Scientist: How does a small helical protein grip a surface where hydrophobic patches lie among lysines, acids and small polar groups? That is the problem posed by this site on an RpiR family transcriptional regulator from Bacillota.

The target sequence is: MSDELILDKIEAMLPYFTKSELKVAEYILNSNNTINCSLSTLAKKIKVSEPTIIRFSRSIGLNGYSDLKLKLSINNSINDSKELKNLDIKLNKGDDAYEIYRSLSEYTIKSIRSTWHNTLDKKSFEKAIDLIYNTHKNNKKIFLTGMGVSSILAESLQIKLMRLDIDSIFYSDIHLRLEACSNLKKDDLLICFTTLGKSKENHDFINLAKDKGVKVILITQFGVNKINKSSDIVIYTSAIENNLRLATQASFIVQNLIIETIFLSLALKDFDKISESVKDTKDIFHKYGYNLN

The starting binder, 88 residues long, is: SSKEEKKRIIAKVKKFLDLLENADEDEANKLLQEMQNLFVEIEEVQGGMTETLEKVPKIFRKLPDVEGEELIDVIDEVKDALDELEEE

The predicted pose of the binder on its target:
């Protein structure tokens, strides 16, 4: 809701506008979304009063007509860019699963390339690997967290770390997670997965960690957020997003690639020990009748 | 032509940088993402990564961590790197 461009906000608010405000909203949504004229000219075109346009602007959280023009200009520039580049996933009525897979794959590949070329910082990535390894070697706690879909990424990393005989803490229940986080101590490690870092809970976890001298690795989409500055290491992704909320799928895939990279990088630091641990787990599963194949 | 398309894409990035100064957080994040997509397009159009193109993302990635006058300074640095890229 708070991450909407202005046209999306206008559409969501359609049931709440007055009759006169609705005329303004419908004109904006049905025109090229370009407004280059004076307030008086626009009022005449829509057949509403100038105060109606100002009230409309304020009802959607803007500071009058000049602000409305600016927000529409930003929105239009972004939309024009997307249409020209064909970056959004295209889903047509009648597409079969093969066509959908192909379209999604092209979209995901662009997100992986953008992350690799535009945001991954070699030094930050290397520092993150070293911090995870040293936290483990020093017998300090590794705490993993994420909200919503990002909690699945936290659990995925925990499973990878377990294969390397690296202990970590993850709870799906928010109350247990809060209690466990409150018990962290200086030089413990918090690893937080998020898309844009807007969750109050992520802010609270990171602030609590910083107050205790806990180190913080943040894995997040590239962007402006206060949580980024509160983190010791930030690993940025640049997944391509769209308005259909399918974009969380690309971010999820890119962050899983980062998780796999973390896993393999840690495995290489102590290859002989980790190879033995993997073998022991396989032998135990066979002993108790669990085939992993 | 690939040189003309590269110029057109660079012009779009410069336009988005101009909009960034007055963007709120949600708009800024959308603008930043679109510009990163455009960097991938430049690489594709010119047939690969070059030293001049590589400079652009390195400066650009500072943008989320700065505000106020420092934001304007970093925007200007990105524009200078884009000017250098355009001349290539």
């Amino acid at each position: 809701m708070s991450d909407e461009l202005i046209l999306d906000k206008i559409e969501a608010m359609l049931p709440y506008f007055t009759k006169s405000e609705l005329k303004v909203a419908e004109y904006i949504l049905n025109s090229n979304n370009t407004i280059n004229c004076s307030l008086s000219t626009l009022a005449k075109k829509i057949k509403v009063s100038e105060p109606t346009i100002i009230r409309f602007s304020r009802s959607i959280g803007l500071n009058g007509y000049s602000d409305l023009k600016l927000k529409l200009s930003i929105n239009n520039s972004i939309n024009d860019s997307k249409e020209l580049k064909n970056l959004d996933i295209k889903l047509n009525k009648g597409d079969d699963a093969y066509e959908i897979y192909r379209s999604l794959s092209e979209y995901t590949i662009k997100s992986i390339r953008s992350t690799w070329h535009n945001t991954l910082d070699k030094k930050s990535f290397e520092k993150a690997i070293d911090l995870i390894y040293n936290t483990h070697k020093n017998n300090k706690k590794i705490f993993l967290t994420g909200m919503g879909v990002s909690s699945i990424l936290a659990e995925s990393l925990q499973i990878k770390l377990m294969r390397l005989d690296i202990d970590s803490i993850f709870y799906s229940d928010i109350h247990l997670r809060l209690e466990a986080c409150s018990n962290l101590k200086k030089d413990d490690l918090l690893i937080c997965f998020t898309t844009l870092g807007k969750s109050k809970e992520n802010h609270d976890f990171i602030n609590l960690a910083k107050d205790k001298g806990v180190k913080v690795i943040l894995i997040t989409q590239f962007g402006v957020n206060k949580i980024n500055k509160s983190s010791d290491i930030v690993i940025y992704t640049s997944a391509i997003e769209n308005n259909l909320r399918l974009a969380t799928q690309a971010s999820f895939i890119v962050q899983n690639l980062i998780i796999e990279t973390i896993f393999l990088s840690l495995a290489l630091k102590d290859f002989d020990k980790i190879s033995e641990s993997v073998k022991d787990t396989k032998d135990i599963f066979h002993k108790y009748g669990y085939n992993l194949n | 032509s690939s040189k003309e398309e590269k110029k057109r894409i660079i012009a779009k990035v410069k336009k988005f940088l101009d909009l960034l100064e007055n963007a709120d957080e949600d708009e800024a994040n959308k603008l930043l993402q679109e510009m990163q997509n455009l960097f991938v397009e430049i690489e594709e159009v010119q047939g690969g990564m070059t030293e001049t193109l590589e400079k652009v993302p390195k400066i650009f990635r500072k943008l989320p961590d700065v505000e106020g006058e420092e934001l304007i300074d970093v925007i200007d640095e990105v524009k200078d790197a884009l000017d250098e890229l355009e001349e290539e």

Colleague: Nonpolar atoms need covering without leaving polar ones short of partners. All the structures and binding outcomes here are computed predictions, and none comes from an assay.

Scientist: The first variant has K30->M, M49->L and P64->V. Binder K30 rests on target L5, M49 has no lasting contact, and P64 lies on target F222, G223 and V224. What happens?

Colleague: Predicted affinity is higher, and this becomes the baseline. M30 adds target I78, L49 reaches H117, and V64 adds Y236. Broader hydrophobic coverage probably helps, though no single mutation can take the credit.

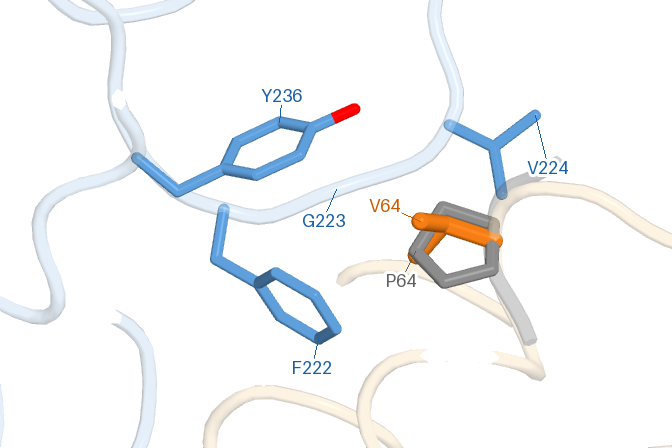
P64->V beside target F222, G223, V224 and Y236, with the old side chain gray, the new one orange and target residues blue. Dashes in these pictures mark polar contacts in a single prediction; the description keeps to bonds found in a majority of the models.

Scientist: Next come E27->K, N29->R and E43->Q. Binder E27 touches target I74 and pairs with K71, N29 hydrogen-bonds to the V224 backbone, and E43 engages R113 and H117.

Colleague: The variant scores far below the baseline and is dropped. No reliable bound arrangement emerges. Losing acids and adding positive charge near basic target residues is a plausible cause.

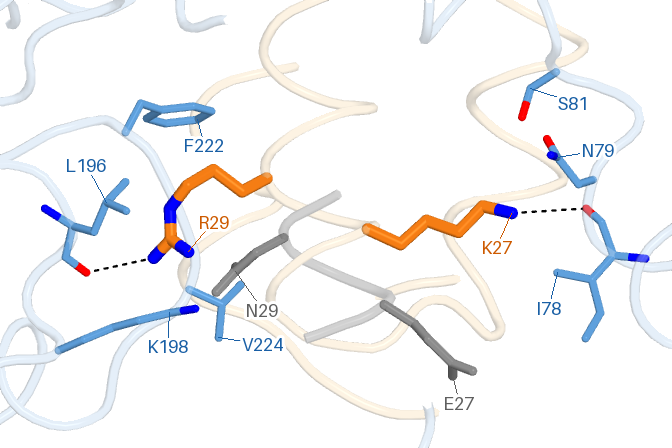
N29->R and E27->K, with target I78, N79, S81, L196, K198, F222 and V224.

Scientist: What about E41->D, L49->Y and P57->S? The old residues lean on target L87, H117 and N118, respectively.

Colleague: The set is predicted to be harmless but no help, so the baseline stays. D41 forms a salt bridge with target K85, Y49 bonds to the H117 backbone, and S57 to the backbone of H117 and N118. These bonds may only repay the cost of displacing water.

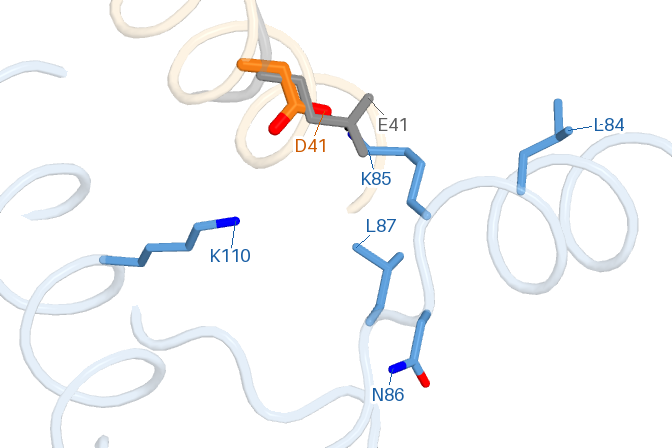
E41->D near target L84, K85, N86, L87 and K110.

Scientist: And N37->Q alone, where the asparagine sits against target K85 and L87?

Colleague: Predicted affinity is about level, and it isn't kept. The longer amide also reaches target I240, but binder V64 loses Y236, perhaps an even trade.

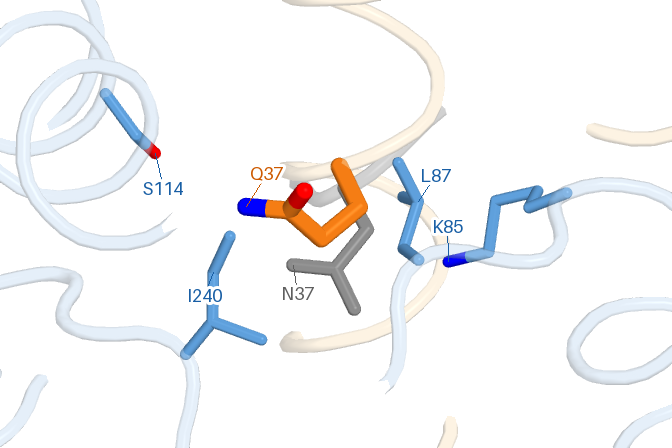
N37->Q with target K85, L87, S114 and I240.

Scientist: Take N29->T and F39->T, both in the second helix. N29 meets target G223 and the V224 backbone, while F39 covers N118.

Colleague: The modelled interface deteriorates, so neither is retained. T29 keeps those contacts and T39 hydrogen-bonds to N118, but binder E43 loses its bond to H117 and R61 leaves F222. Threonine covers less than an aromatic ring and suits helices poorly, which could both matter.

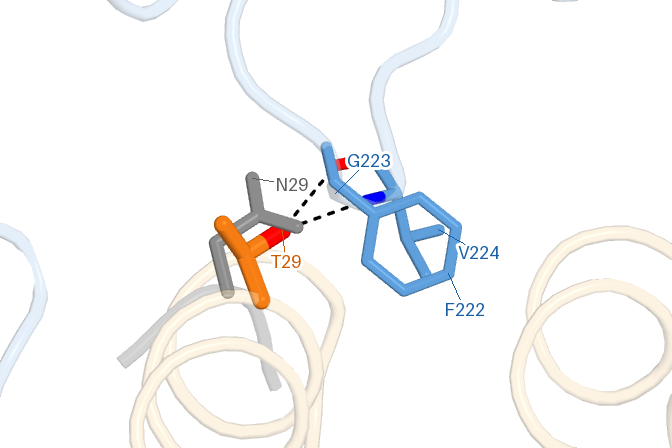
N29->T beside target F222, G223 and V224.

Scientist: How do F39->W, E43->K and L49->V fare? F39 is on target N118, E43 on R113 and H117, and L49 on H117.

Colleague: They are expected to reduce affinity and are discarded. W39 adds a hydrogen bond to N118, but K43 merely rests on H117, and V49 has no persistent partner. The lost salt bridge to R113 is a likely contributor.

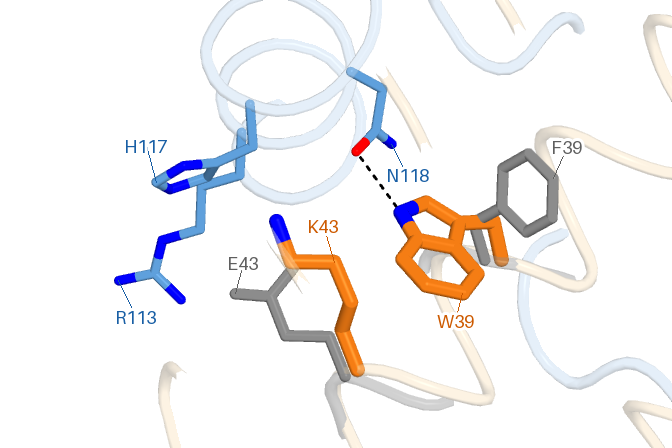
E43->K and F39->W facing target R113, H117 and N118.

Scientist: Then there are E43->D and V64->E. E43 pairs with target R113, and V64 covers F222, G223, V224 and Y236.

Colleague: Predicted affinity is lower, and the baseline holds. The binder's placement is uncertain, so I can only infer that aspartate reaches too short a distance, or that a carboxylate is costly on that hydrophobic patch.

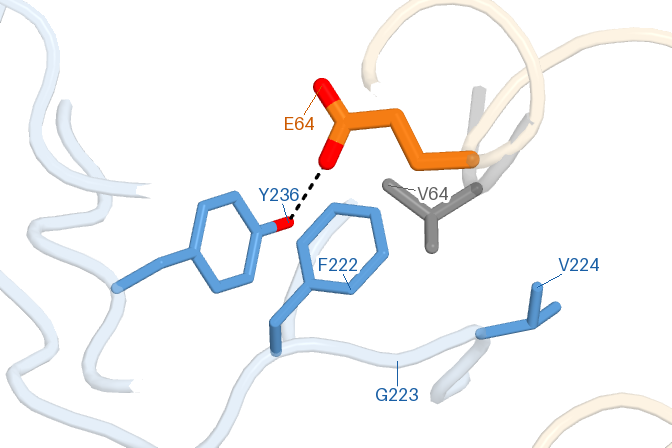
V64->E at target F222, G223, V224 and Y236.

Scientist: What of two loop mutations, L49->F and E67->L? L49 touches target H117, and E67 makes a salt bridge with K229.

Colleague: This pair is predicted to be harmful and is set aside. F49 stays on H117, while L67 trades K229 for contact with V224. That trade may be poor, and binder D26 also ends up near the like-charged target D3.

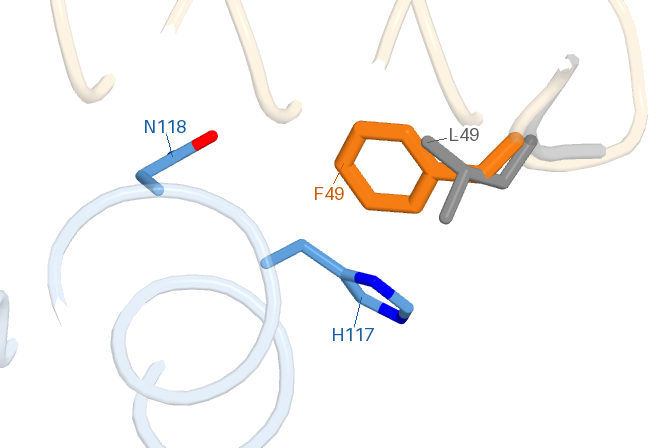
L49->F beside target H117 and N118.

Scientist: In the first helix, K12 only grazes target D80, S81 and L84. What does K12->Q do?

Colleague: It is expected to enhance affinity and joins the baseline. Q12 bonds to the target's S77 backbone and settles against S81 and L84, although binder K15 loses its bond to S77. A shorter, neutral side chain seems to fit this helix face better.

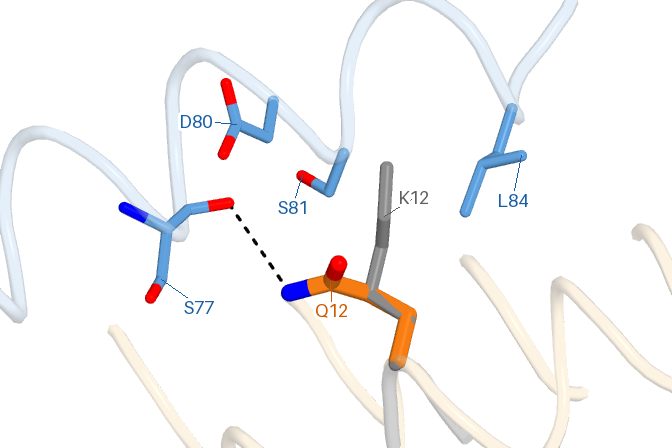
K12->Q with target S77, D80, S81 and L84.

Scientist: Consider R8->M, E25->R and E44->R. R8 touches target L84, E25 touches V224, and E44 pairs with K110 and R113.

Colleague: The variant scores about even with the baseline and isn't adopted. M8 and R25 keep the same partners, while R44 gives up the salt bridges and rests on N86. The contacts don't explain why that costs so little.

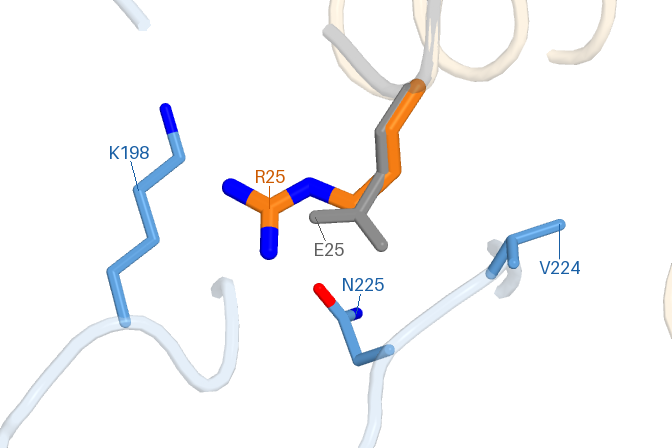
E25->R near target K198, V224 and N225.

Scientist: And L19->F, where the leucine lies on target S73 and I74?

Colleague: The modelled interface is about as good as before, so leucine stays. The ring also reaches target L70 and S77, but binder Q12 loses its bond to the S77 backbone, possibly cancelling the gain.

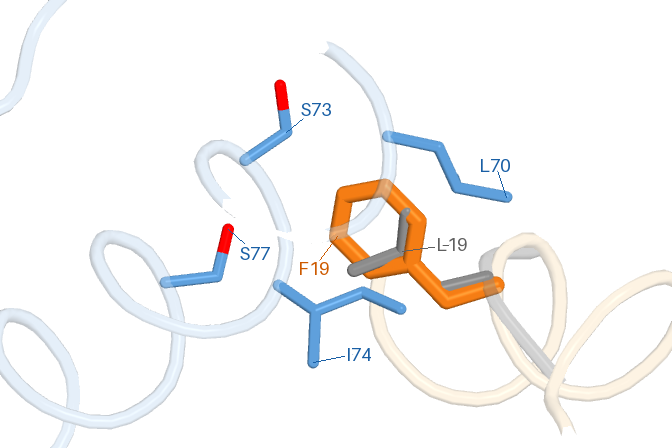
L19->F against target L70, S73, I74 and S77.

Scientist: Now Q36->N, E43->R and R61->E. Q36 contacts target N118, F222 and S238, E43 holds R113 and H117, and R61 meets T119, F222 and the N118 backbone.

Colleague: It scores below the baseline and is dropped. N36 bonds to target S114, N118 and the S238 backbone, and R43 to H117 and N118. However, the R113 salt bridge is gone and E61 sits near the acidic D121, so the charge reversals are the likelier culprits.

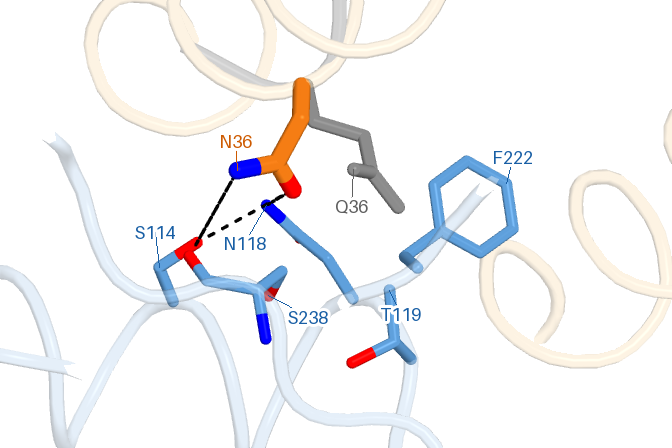
Q36->N among target S114, N118, T119, F222 and S238.

Scientist: What about L32->F with N37->Q? Here L32 rests on target F222, and N37 on L87 and I240.

Colleague: The modelled interface improves, and both carry forward. F32 spreads over F222 and G223, while Q37 hydrogen-bonds to K85 and still touches I240. N37->Q alone was neutral, which points toward the new ring, but that was on an earlier baseline.

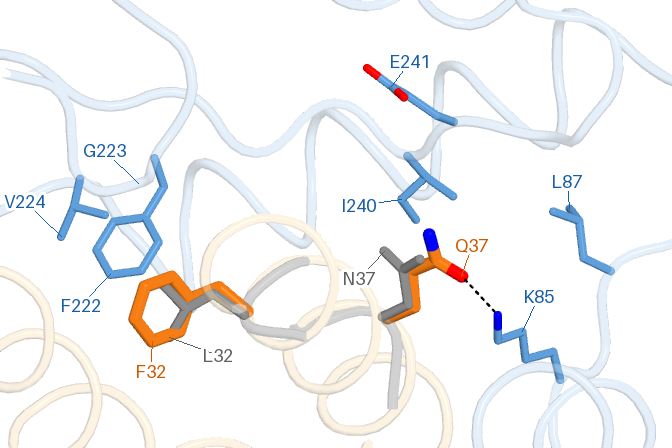
N37->Q and L32->F with target K85, L87, F222, G223, V224, I240 and E241.

Scientist: Next are R8->G, F16->H and Q36->N. R8 just brushes target L84, F16 lies on S77, I78 and S81, and Q36 contacts N118, F222 and S238.

Colleague: Predicted affinity is higher, making this the baseline. H16 hydrogen-bonds to S77 and S81, G8 remains marginal, and N36 keeps only its main-chain bond to N118. A polar ring may suit those serines better, though its effect isn't isolated.

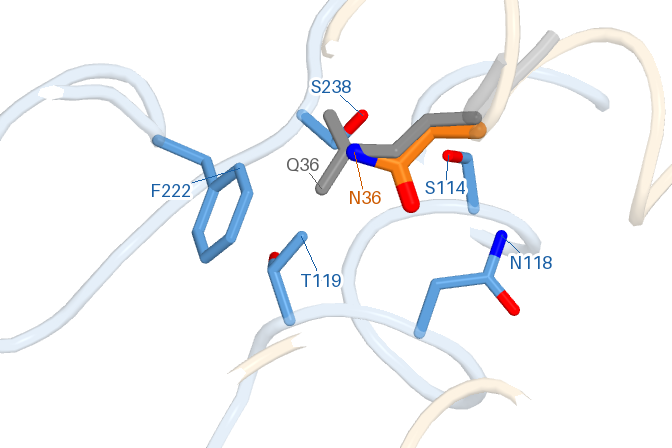
Q36->N shown with target S114, N118, T119, F222 and S238.

Scientist: And D26->E, N29->S and E41->Q? D26 touches target S2 and pairs with K198, N29 meets G223 and the V224 backbone, and E41 contacts K85, N86 and K110.

Colleague: Predicted affinity is far lower, so none is kept. E26 retains K198 but crowds the acidic D3, S29 keeps its backbone bond but loses G223, and Q41 loses N86 and the K110 salt bridge. Repulsion and lost contacts probably add up.

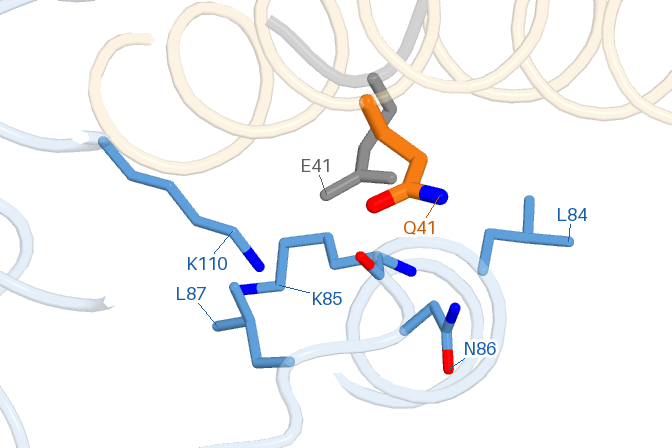
E41->Q near target L84, K85, N86, L87 and K110.

Scientist: Which design comes out best overall?

Colleague: The one with R8->G, K12->Q, F16->H, K30->M, L32->F, Q36->N, N37->Q, M49->L and P64->V. It scores far above the start, with a confidently predicted interface.

Its sequence is: SSKEEKKGIIAQVKKHLDLLENADEDEANMLFQEMNQLFVEIEEVQGGLTETLEKVPKIFRKLVDVEGEELIDVIDEVKDALDELEEE

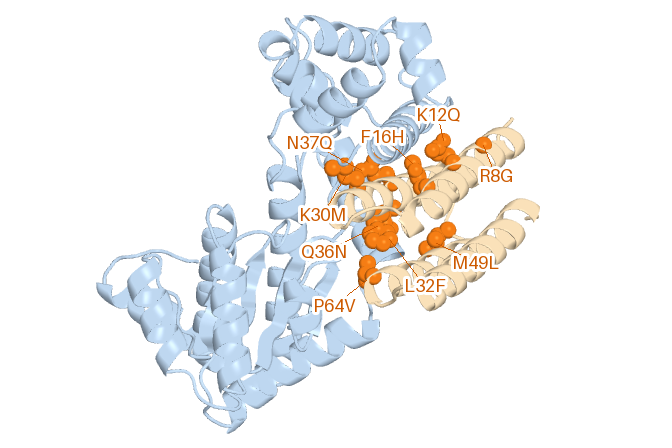
The final complex, with the target pale blue, the binder pale orange and side chains that differ from the start as orange spheres.

Scientist: So what does this target want from a binder?

Colleague: The predictions favor nonpolar side chains on its hydrophobic patches: binder F32, F60 and V64 around target F222, M30 on L5 and I78, and L19 on I74. The face around target S77 and S81 suits neutral hydrogen-bonding residues such as Q12 and H16. Binder F39, L49 and R61 cover the stretch around H117 and N118.

Acids meet the basic residues, with binder E27 at target K71, D26 at K198, E41 at K110, E43 at R113 and E67 at K229. Every variant that replaces E43 or N29 scores lower, though always with other mutations present, whereas E44 appears more dispensable. The predictions argue against bringing acids closer to target D3 or D121, putting a charge at binder position 64, or adding bulk and hydrogen bonds at the expense of existing contacts.